The target was homogentisate 1,2-dioxygenase from Alphaproteobacteria, in a sequence that may cover only one domain of the protein. The binder was an antibody Fv, numbered here sequentially along each chain. All structures and outcomes were computed, and no experiment backed these judgments of interface quality.

Target: MLLAALLLAQTAPCTAMDANLPAPLAGWTSSAPHPGLMLGHATTLDISGYAAMSRTDFTVTEAGMYGVALDQGGWIDVAPKGRASLTSVGHGHGPECSTIRKIVRFALKPGVYTLTLSKLTKAPRVMLIRDGG

Starting design: VH: QVQLVQSGAEVKKPGASVKVSCKASGYTFTLFEIHWVRQAPGQGLEWMGYIHPFLGYTKYAQNFQDRVTMTRDTSISTAYMELSRLRSDDTAVYYCARKIISNGDSDFLAYWGQGTTVTVSS VL: DIVMSQSPSSLSASVGDRVTITCKSSQSLYDSEADKDALAWYQQKPGKSPKLLIYWADKLESGVPDRFSGSGSGTDFTLTISSLQPEDFATYYCQQALSGYTFGQGTKLEIK

A model of the two together, with the target as the first chain:
Amino acid sequence: MLLAALLLAQTAPCTAMDANLPAPLAGWTSSAPHPGLMLGHATTLDISGYAAMSRTDFTVTEAGMYGVALDQGGWIDVAPKGRASLTSVGHGHGPECSTIRKIVRFALKPGVYTLTLSKLTKAPRVMLIRDGG
Amino acid sequence: QVQLVQSGAEVKKPGASVKVSCKASGYTFTLFEIHWVRQAPGQGLEWMGYIHPFLGYTKYAQNFQDRVTMTRDTSISTAYMELSRLRSDDTAVYYCARKIISNGDSDFLAYWGQGTTVTVSS
Amino acid sequence: DIVMSQSPSSLSASVGDRVTITCKSSQSLYDSEADKDALAWYQQKPGKSPKLLIYWADKLESGVPDRFSGSGSGTDFTLTISSLQPEDFATYYCQQALSGYTFGQGTKLEIK
């Protein structure tokens, strides 16, 4: 009885974007407590006018699989600070009826990283997530 | 190497449901969507939808939204497609597929299961 | 949905022939972020799963012979086989991957 109602909700037209995100992505609709990139919380980063890009450092304290969710097309690069970009290990779409366009995944060790977003068309909304966390 | 292995052929009556499985190996199952595509006898390919195994979220083709349910079990790296209220024109080979790794957002389906024949006859 | 139309529906040709198959979409497949068209070509032999030949309109998948090539942009795309081989007799499908994943109806390539 209750499960049938959930199935019908998934087939409904998108009347409110981001209204029914899965719990691990729920931070997409909330403001970060601080400026900048914070695990599990979306933020809107500044965009460079000339390069259509945004660059932000972040710190990883636990090894694991990390996803970068982005609200538009464009390129997501993650590099250990001062080093070459890592090869992503996963690439997927965001949920239906969400403004998450894509989530790109990287296997990260503890350390400081630079997130570079490029080929942007607007100031990017971005969220760092950890798989299993 | 990436492999997708599907469950065996099914014979069903109209009004029944069918659930096809797709077991993935050779990569981390949670990293990529599993697409489902069917092909009626002598006909072309018809995209049905995908599931992203990480959180189980789905996108269905409009023609199937009210009858298809896609699920997965990450502990055994297996995706499922269930089609309900079967009709004779649901007779088809059902494929699961996974995308190539490429830059950009588009899914180009490089890895295919062997197909599962579902026959719906009255 | 983006509708994909292939022509011809079937084609007879001889080994060694140059073959072209066309695909039209109901709207542009250009992906501005990738700076490429979201179009793929597949080959399917009877009783077998489809095989990816071409992605991003003109990129050859690994292990596909270079007699296959893709061209076109926007709404109009072409698959070319420069010198037909016996193993190329199959059905060919285009697919858009911009919004949803709709396929053309297929082009059956038969031996003459």
């Amino acid at each position: 009885m209750l499960l049938a109602a959930l199935l019908l909700a998934q087939t409904a037209p998108c009347t409110a974007m981001d209204a029914n995100l899965p719990a691990p992505l729920a931070g997409w609709t909330s403001s970060a407590p601080h400026p900048g990139l914070m695990l599990g919380h979306a933020t809107t980063l500044d965009i460079s006018g000339y390069a259509a890009m945004s660059r932000t450092d972040f710190t990883v304290t636990e090894a694991g699989m990390y996803g970068v969710a982005l609200d538009q097309g464009g390129w997501i690069d993650v590099a250990p600070k001062g080093r070459a970009s890592l090869t992503s290990v996963g690439h997927g779409h965001g949920p239906e009826c969400s403004t998450i366009r894509k989530i790109v995944r990287f296997a990260l060790k503890p350390g400081v990283y630079t997130l570079t977003l490029s080929k942007l068309t607007k100031a990017p909304r971005v969220m760092l997530i950890r798989d299993g966390g | 190497q990436v492999q997708l292995v599907q469950s065996g052929a099914e014979v069903k009556k109209p009004g029944a449901s069918v659930k096809v499985s797709c077991k993935a190996s050779g990569y981390t199952f949670t990293l990529f969507e599993i697409h489902w595509v069917r092909q009626a006898p002598g006909q072309g390919l018809e995209w049905m939808g995908y599931i992203h195994p990480f959180l189980g979220y789905t996108k269905y083709a409009q023609n199937f939204q009210d009858r298809v349910t896609m699920t997965r079990d990450t502990s055994i790296s297996t995706a499922y497609m269930e089609l309900s209220r079967l009709r004779s024109d649901d007779t088809a080979v059902y494929y699961c597929a996974r995308k190539i790794i490429s830059n950009g957002d588009s899914d180009f389906l490089a890895y295919w299961g062997q197909g599962t024949t579902v026959t719906v006859s009255s | 949905d983006i509708v994909m139309s292939q022509s011809p529906s079937s084609l007879s040709a001889s080994v060694g022939d140059r073959v072209t198959i066309t695909c039209k979409s109901s709207q542009s497949l250009y992906d501005s972020e990738a700076d490429k068209d979201a179009l793929a070509w597949y080959q399917q032999k009877p009783g077998k799963s489809p095989k990816l030949l071409i992605y991003w309109a003109d990129k050859l998948e690994s292990g596909v012979p270079d007699r296959f090539s893709g061209s076109g942009s926007g709404t109009d795309f072409t698959l070319t086989i420069s010198s037909l081989q016996p193993e190329d007799f199959a059905t060919y499908y285009c697919q858009q991957a911009l919004s949803g994943y709709t396929f053309g109806q297929g082009t059956k390539l038969e031996i003459k």

Antibody residues carry a VH or VL prefix throughout, and residues without one belong to the target. The site centred on a strand running from V89 to H93 and the loop that continued to E96. Neighbouring strands supplied W75, I76 and the stretch from R101 to R105, while P22, P24, L25 and I129 offered nonpolar surface. VH made most of the starting contacts, using all three CDRs.

The first design made the change VH N103Q in CDR-H3, where the asparagine had rested against W75. It came out far ahead in the prediction and became the working design. The glutamine reached W75, I76, H91 and V104, hydrogen-bonded to the I76 backbone, and used its own backbone to bond with K102. Elsewhere, VH F32 met G90, and VH K99 lost its bond to the H91 backbone. One extra methylene probably let the amide reach its partner while packing more fully.

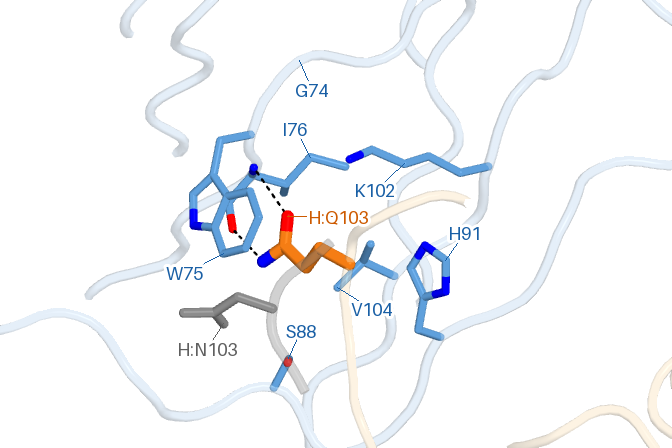
VH N103Q near W75, I76, H91 and V104, with the old binder laid onto the new pose, the old side chain gray, the new one orange and target residues blue. These views use one predicted model apiece and draw its polar contacts as dashes; the text counts only contacts that most of the models share.

VH E33R replaced a CDR-H1 glutamate that lay against G92 and H93 and hydrogen-bonded to the H93 backbone. The prediction put this design far behind the working design. No reliable placement of the antibody emerged, so there were no new contacts to read. A longer, positive side chain presumably could not stand in for a carboxylate accepting a backbone hydrogen bond.

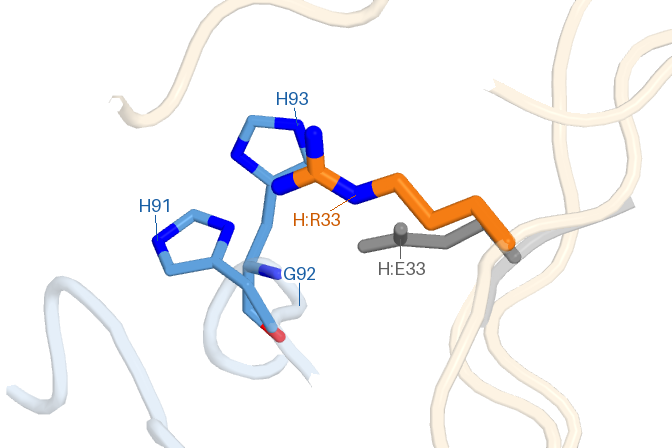
VH E33R beside H91, G92 and H93, with the variant laid onto the earlier design's pose.

VH Q103S shortened the glutamine that contacted W75, I76, H91, K102 and V104. This design came out behind in the prediction. Serine only grazed H91, which suggested that polarity was little help without the length to reach I76.

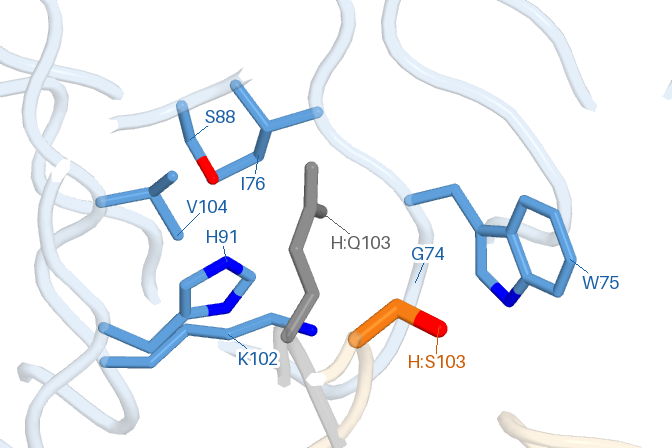
VH Q103S among W75, I76, H91, K102 and V104.

The next design paired VH Y57L with VH D105Y. The CDR-H2 tyrosine had bonded to the H93 backbone and covered G94 and P95, while the CDR-H3 aspartate had formed a salt bridge with R101. The pair fell behind in the prediction. The leucine kept only P95, the new tyrosine bonded to H93 and leaned on H93 and R101, and VH F54 left I129. The added contacts apparently did not repay the lost backbone bond and salt bridge, though neither change was tested alone.

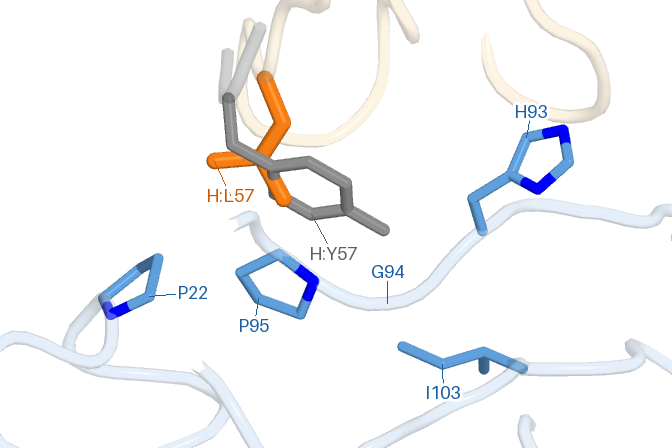
VH Y57L next to H93, G94 and P95.

VH E33N and VH G104S were tried together, altering the glutamate bonded to the H93 backbone and a CDR-H3 glycine that skimmed W75. In the prediction they finished far behind. The asparagine hardly reached H93, and VH K59 lost its salt bridge with E96. New hydrogen bonds joined the serine backbone to H91 and VL E33 to the G74 backbone. Losing the glutamate's hold was the likelier cause, given the earlier arginine result, but the serine could have contributed.

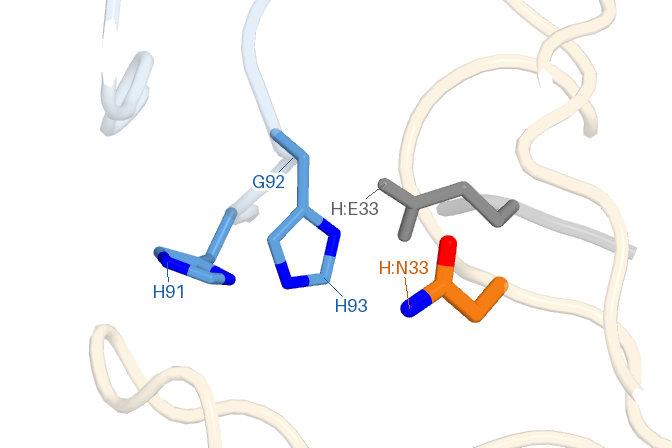
VH E33N alongside H91, G92 and H93.

VH L31E put a charge on a CDR-H1 position where leucine had nestled among M65, V89, G90 and R105. It came out far behind in the prediction. The glutamate retained all of these but G90, its backbone bonded to that of H91, and VH Q62 picked up T11. The contacts alone did not explain so large a drop. A plausible cost was stripping water from a carboxylate beside methionine and valine, with no salt bridge to R105 in return.

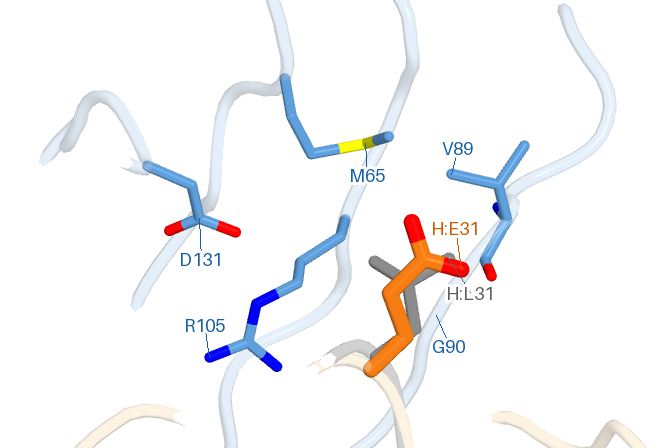
VH L31E with M65, V89, G90 and R105.

Another design combined VH E33F with VH H52D. The glutamate had held G92 and H93, and the CDR-H2 histidine had lightly brushed H91, G92, H93 and R105. The combination landed far behind in the prediction, and its modelled complex was too uncertain to interpret. Phenylalanine could not have made the glutamate's hydrogen bond, a likely factor, although the aspartate's share remained unknown.

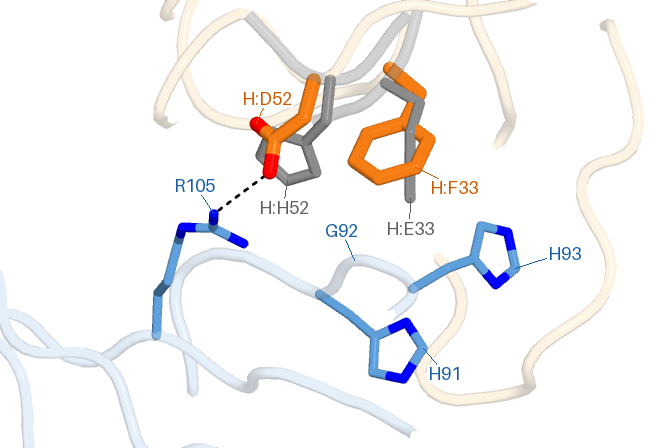
VH E33F and VH H52D near H91, G92, H93 and R105.

VH Q103Y placed an aromatic ring where glutamine had fitted between W75, I76, H91 and V104. The prediction left it behind the working design. Tyrosine still bonded to the I76 backbone and touched H91, and VH K99 regained its bond to the H91 backbone. However, the packing against W75, I76 and V104 disappeared, along with the K102 bond. Reaching I76 therefore seemed insufficient without the fit of a slender, flexible side chain.

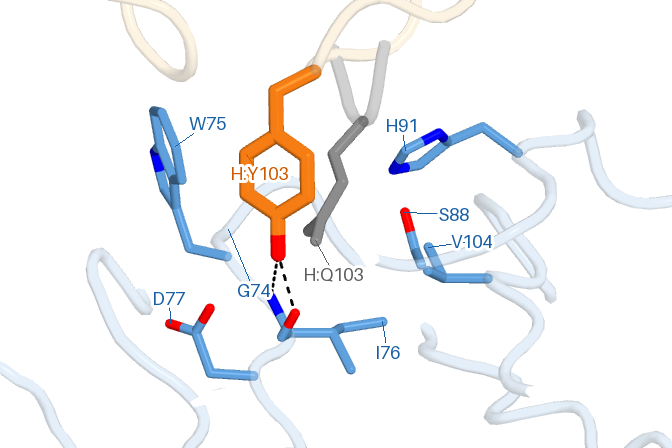
VH Q103Y beside W75, I76, H91 and V104.

VH F54D was then combined with VH Q103S. The CDR-H2 phenylalanine had lain across R105, I129 and D131, and the glutamine had occupied its niche by W75 and I76. This design came out far behind in the prediction. The aspartate formed a salt bridge with R105 but sat near the like charge of D131, and the serine made no lasting contact. VH H52 gained a hydrogen bond to R105, and VL Y101 one to H93. Since the serine alone had cost less, the aspartate probably added harm through repulsion and lost packing.

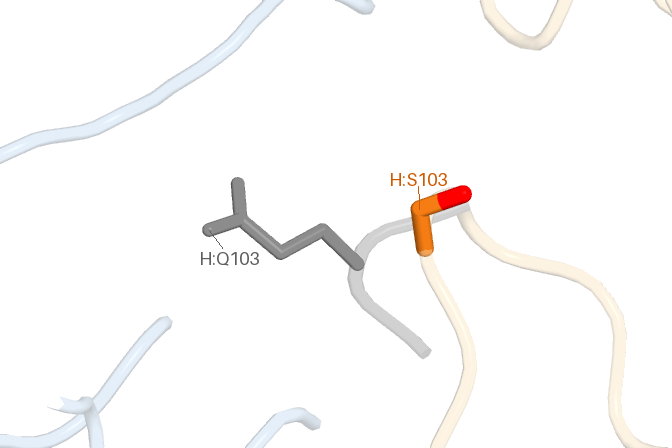
VH Q103S with the old binder laid onto the new pose and no target residue near enough to draw.

VH L55F and VH G104A enlarged a CDR-H2 leucine resting on P22, P24 and L25 and the glycine at the edge of W75. Together they came out ahead in the prediction, and both entered the working design. The phenylalanine spanned P24, L25, I103 and I129, while the alanine still only skimmed W75. VH Y57 met P22, and the backbones of VH T30 and VH D105 bonded to R105 and H93 respectively, although VH F54 lost R105 and I129. Fuller coverage of the nonpolar patch was a plausible reason, but the alanine might also have steadied CDR-H3.

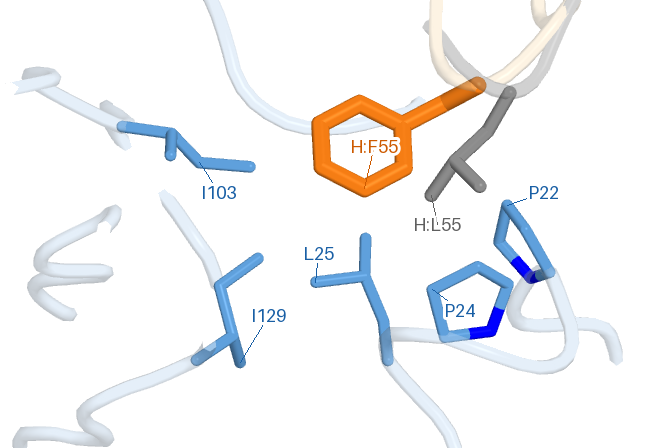
VH L55F among P22, P24, L25, I103 and I129.

VH E33R with VH K99E reversed the charges of the glutamate at G92 and H93 and of a CDR-H3 lysine in faint contact with H91. The result was far behind in the prediction. As with the arginine alone, no trustworthy pose was found. Supplying an acid at another position evidently did not replace the one at the H93 backbone.

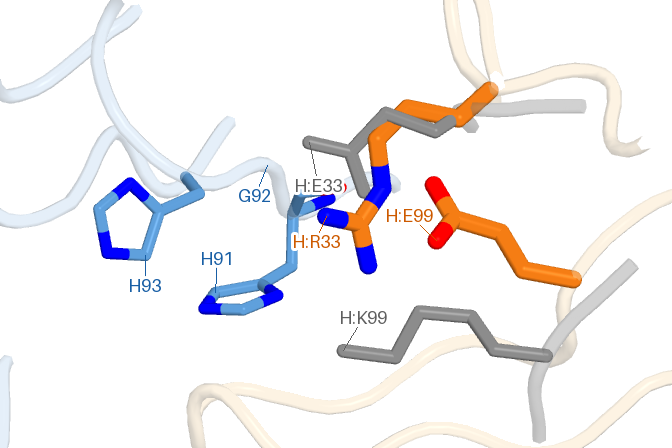
VH E33R and VH K99E next to H91, G92 and H93.

Within CDR-H3, VH S102V and VH D107S changed a serine whose backbone bonded to H91 and an aspartate that touched and hydrogen-bonded to H93. The design trailed in the prediction. Each new residue kept only a glancing contact with its histidine. VH E33 gained a bond to H93, VH D105 settled against it, and VH F54 reached P24. These gains seemingly did not offset the lost hydrogen bonds, and the cost could not be divided between the changes.

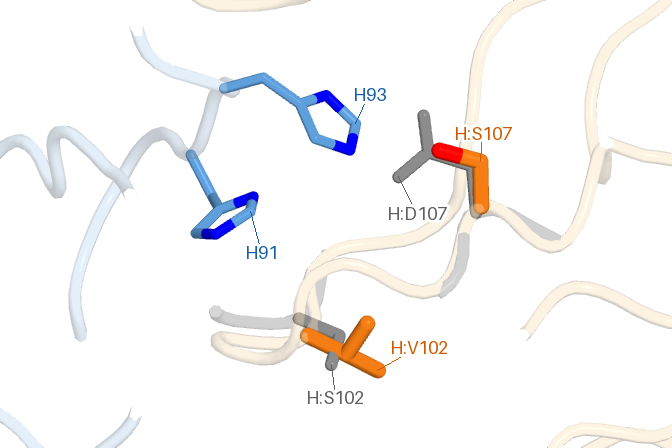
VH D107S and VH S102V with H91 and H93.

VH Q103D exchanged the glutamine bonded to I76 and K102 for a shorter acid. It came out far behind in the prediction. The aspartate merely brushed H91, and the backbones of VH L31 and VH S102 lost their bonds to that histidine, while VH F54 gained P24. Aspartate lacked both the reach and the hydrogen-bond donor of glutamine, and the disturbance appeared to spread to other contacts.

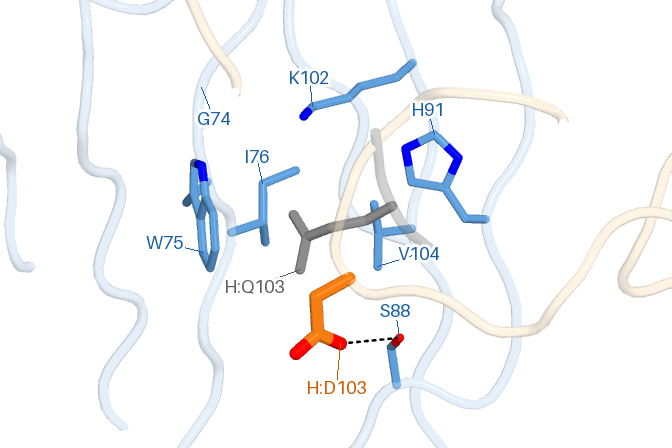
VH Q103D near W75, I76, H91, K102 and V104.

VH I101V trimmed a CDR-H3 isoleucine that had scarcely met S88. It came out about level in the prediction and was not kept. The valine rested on H91, apparently trading one minor contact for another.

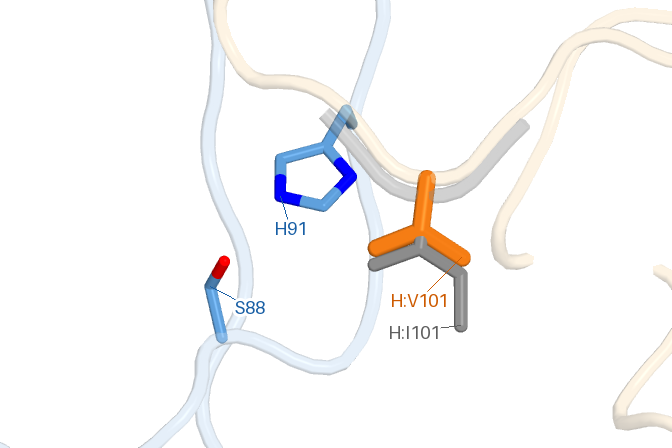
VH I101V beside S88 and H91.

VH K59R altered the CDR-H2 lysine that formed a salt bridge with E96. The prediction placed it roughly even with the working design, which retained lysine. Arginine made only marginal contact with E96, suggesting that this salt bridge contributed little.

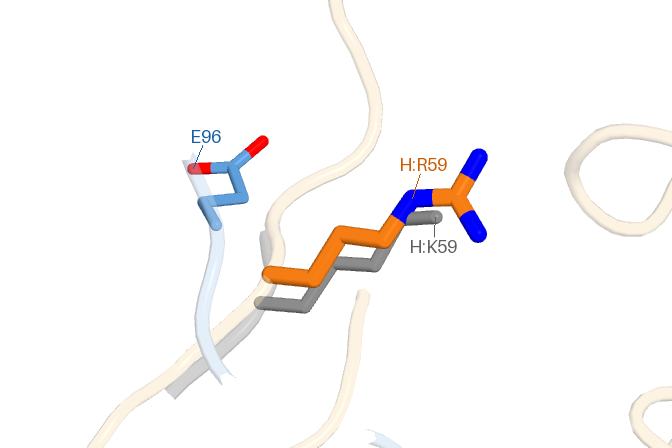
VH K59R and the target's E96.

VH H52N and VH I101L changed two lightly engaged residues, the histidine near G92, H93 and R105 and the isoleucine near S88. This pair came out ahead in the prediction and joined the working design. The asparagine stayed in slight contact with G92 and H93, while the leucine and VH F32 both packed against V89. VH F54 recovered R105, and VH D105 bonded to H91. In exchange, VH F55 left I129, and the backbone bonds from VH T30 to R105 and VH S102 to H91 were lost. Closer packing around V89 may have helped, but neither change was isolated.

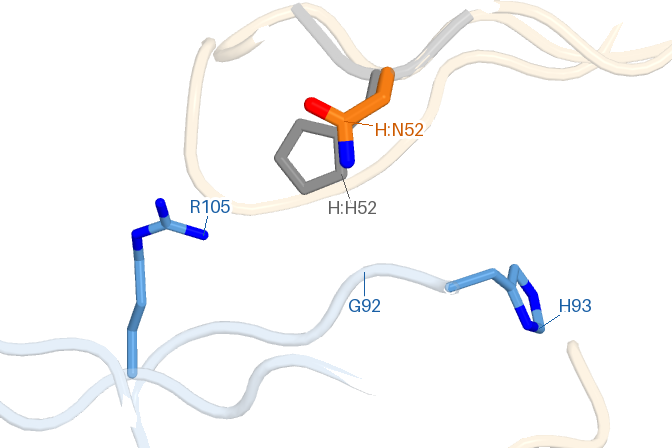
VH H52N alongside G92, H93 and R105.

That design was the best overall. It carried VH H52N, VH L55F, VH I101L, VH N103Q and VH G104A, and came out far ahead of the start in the prediction, with a confidently modelled interface.

Final design: VH: QVQLVQSGAEVKKPGASVKVSCKASGYTFTLFEIHWVRQAPGQGLEWMGYINPFFGYTKYAQNFQDRVTMTRDTSISTAYMELSRLRSDDTAVYYCARKILSQADSDFLAYWGQGTTVTVSS VL: DIVMSQSPSSLSASVGDRVTITCKSSQSLYDSEADKDALAWYQQKPGKSPKLLIYWADKLESGVPDRFSGSGSGTDFTLTISSLQPEDFATYYCQQALSGYTFGQGTKLEIK

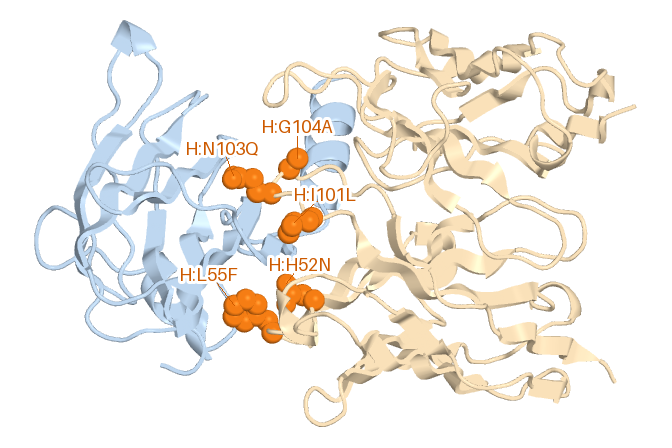
The whole final complex, with the target pale blue, the binder pale orange and side chains that differ from the start as orange spheres.

Taken together, the predictions favored a binder that hydrogen-bonded to the target's backbone and surrounded those bonds with nonpolar packing. The clearest preferences were for VH E33 at the H93 backbone, VH Q103 reaching I76 beside W75 and V104, and hydrophobic VH L31 against M65 and V89. Paired changes gave less direct support for aromatic side chains at VH F54 by R105, VH F55 on the P24, L25 and I103 patch, and VH Y57 along H93 to P95. The same caution applied to VH L101 on V89 and to the acids VH D105 and VH D107 facing R101 and H93.

Conservative changes were tolerated at VH positions 59 and 101. The predictions disfavored every design that replaced VH E33, shorter or aromatic substitutes for VH Q103, and acids in place of VH L31 or, less certainly, VH F54. New hydrogen bonds or salt bridges elsewhere did not make up for those changes.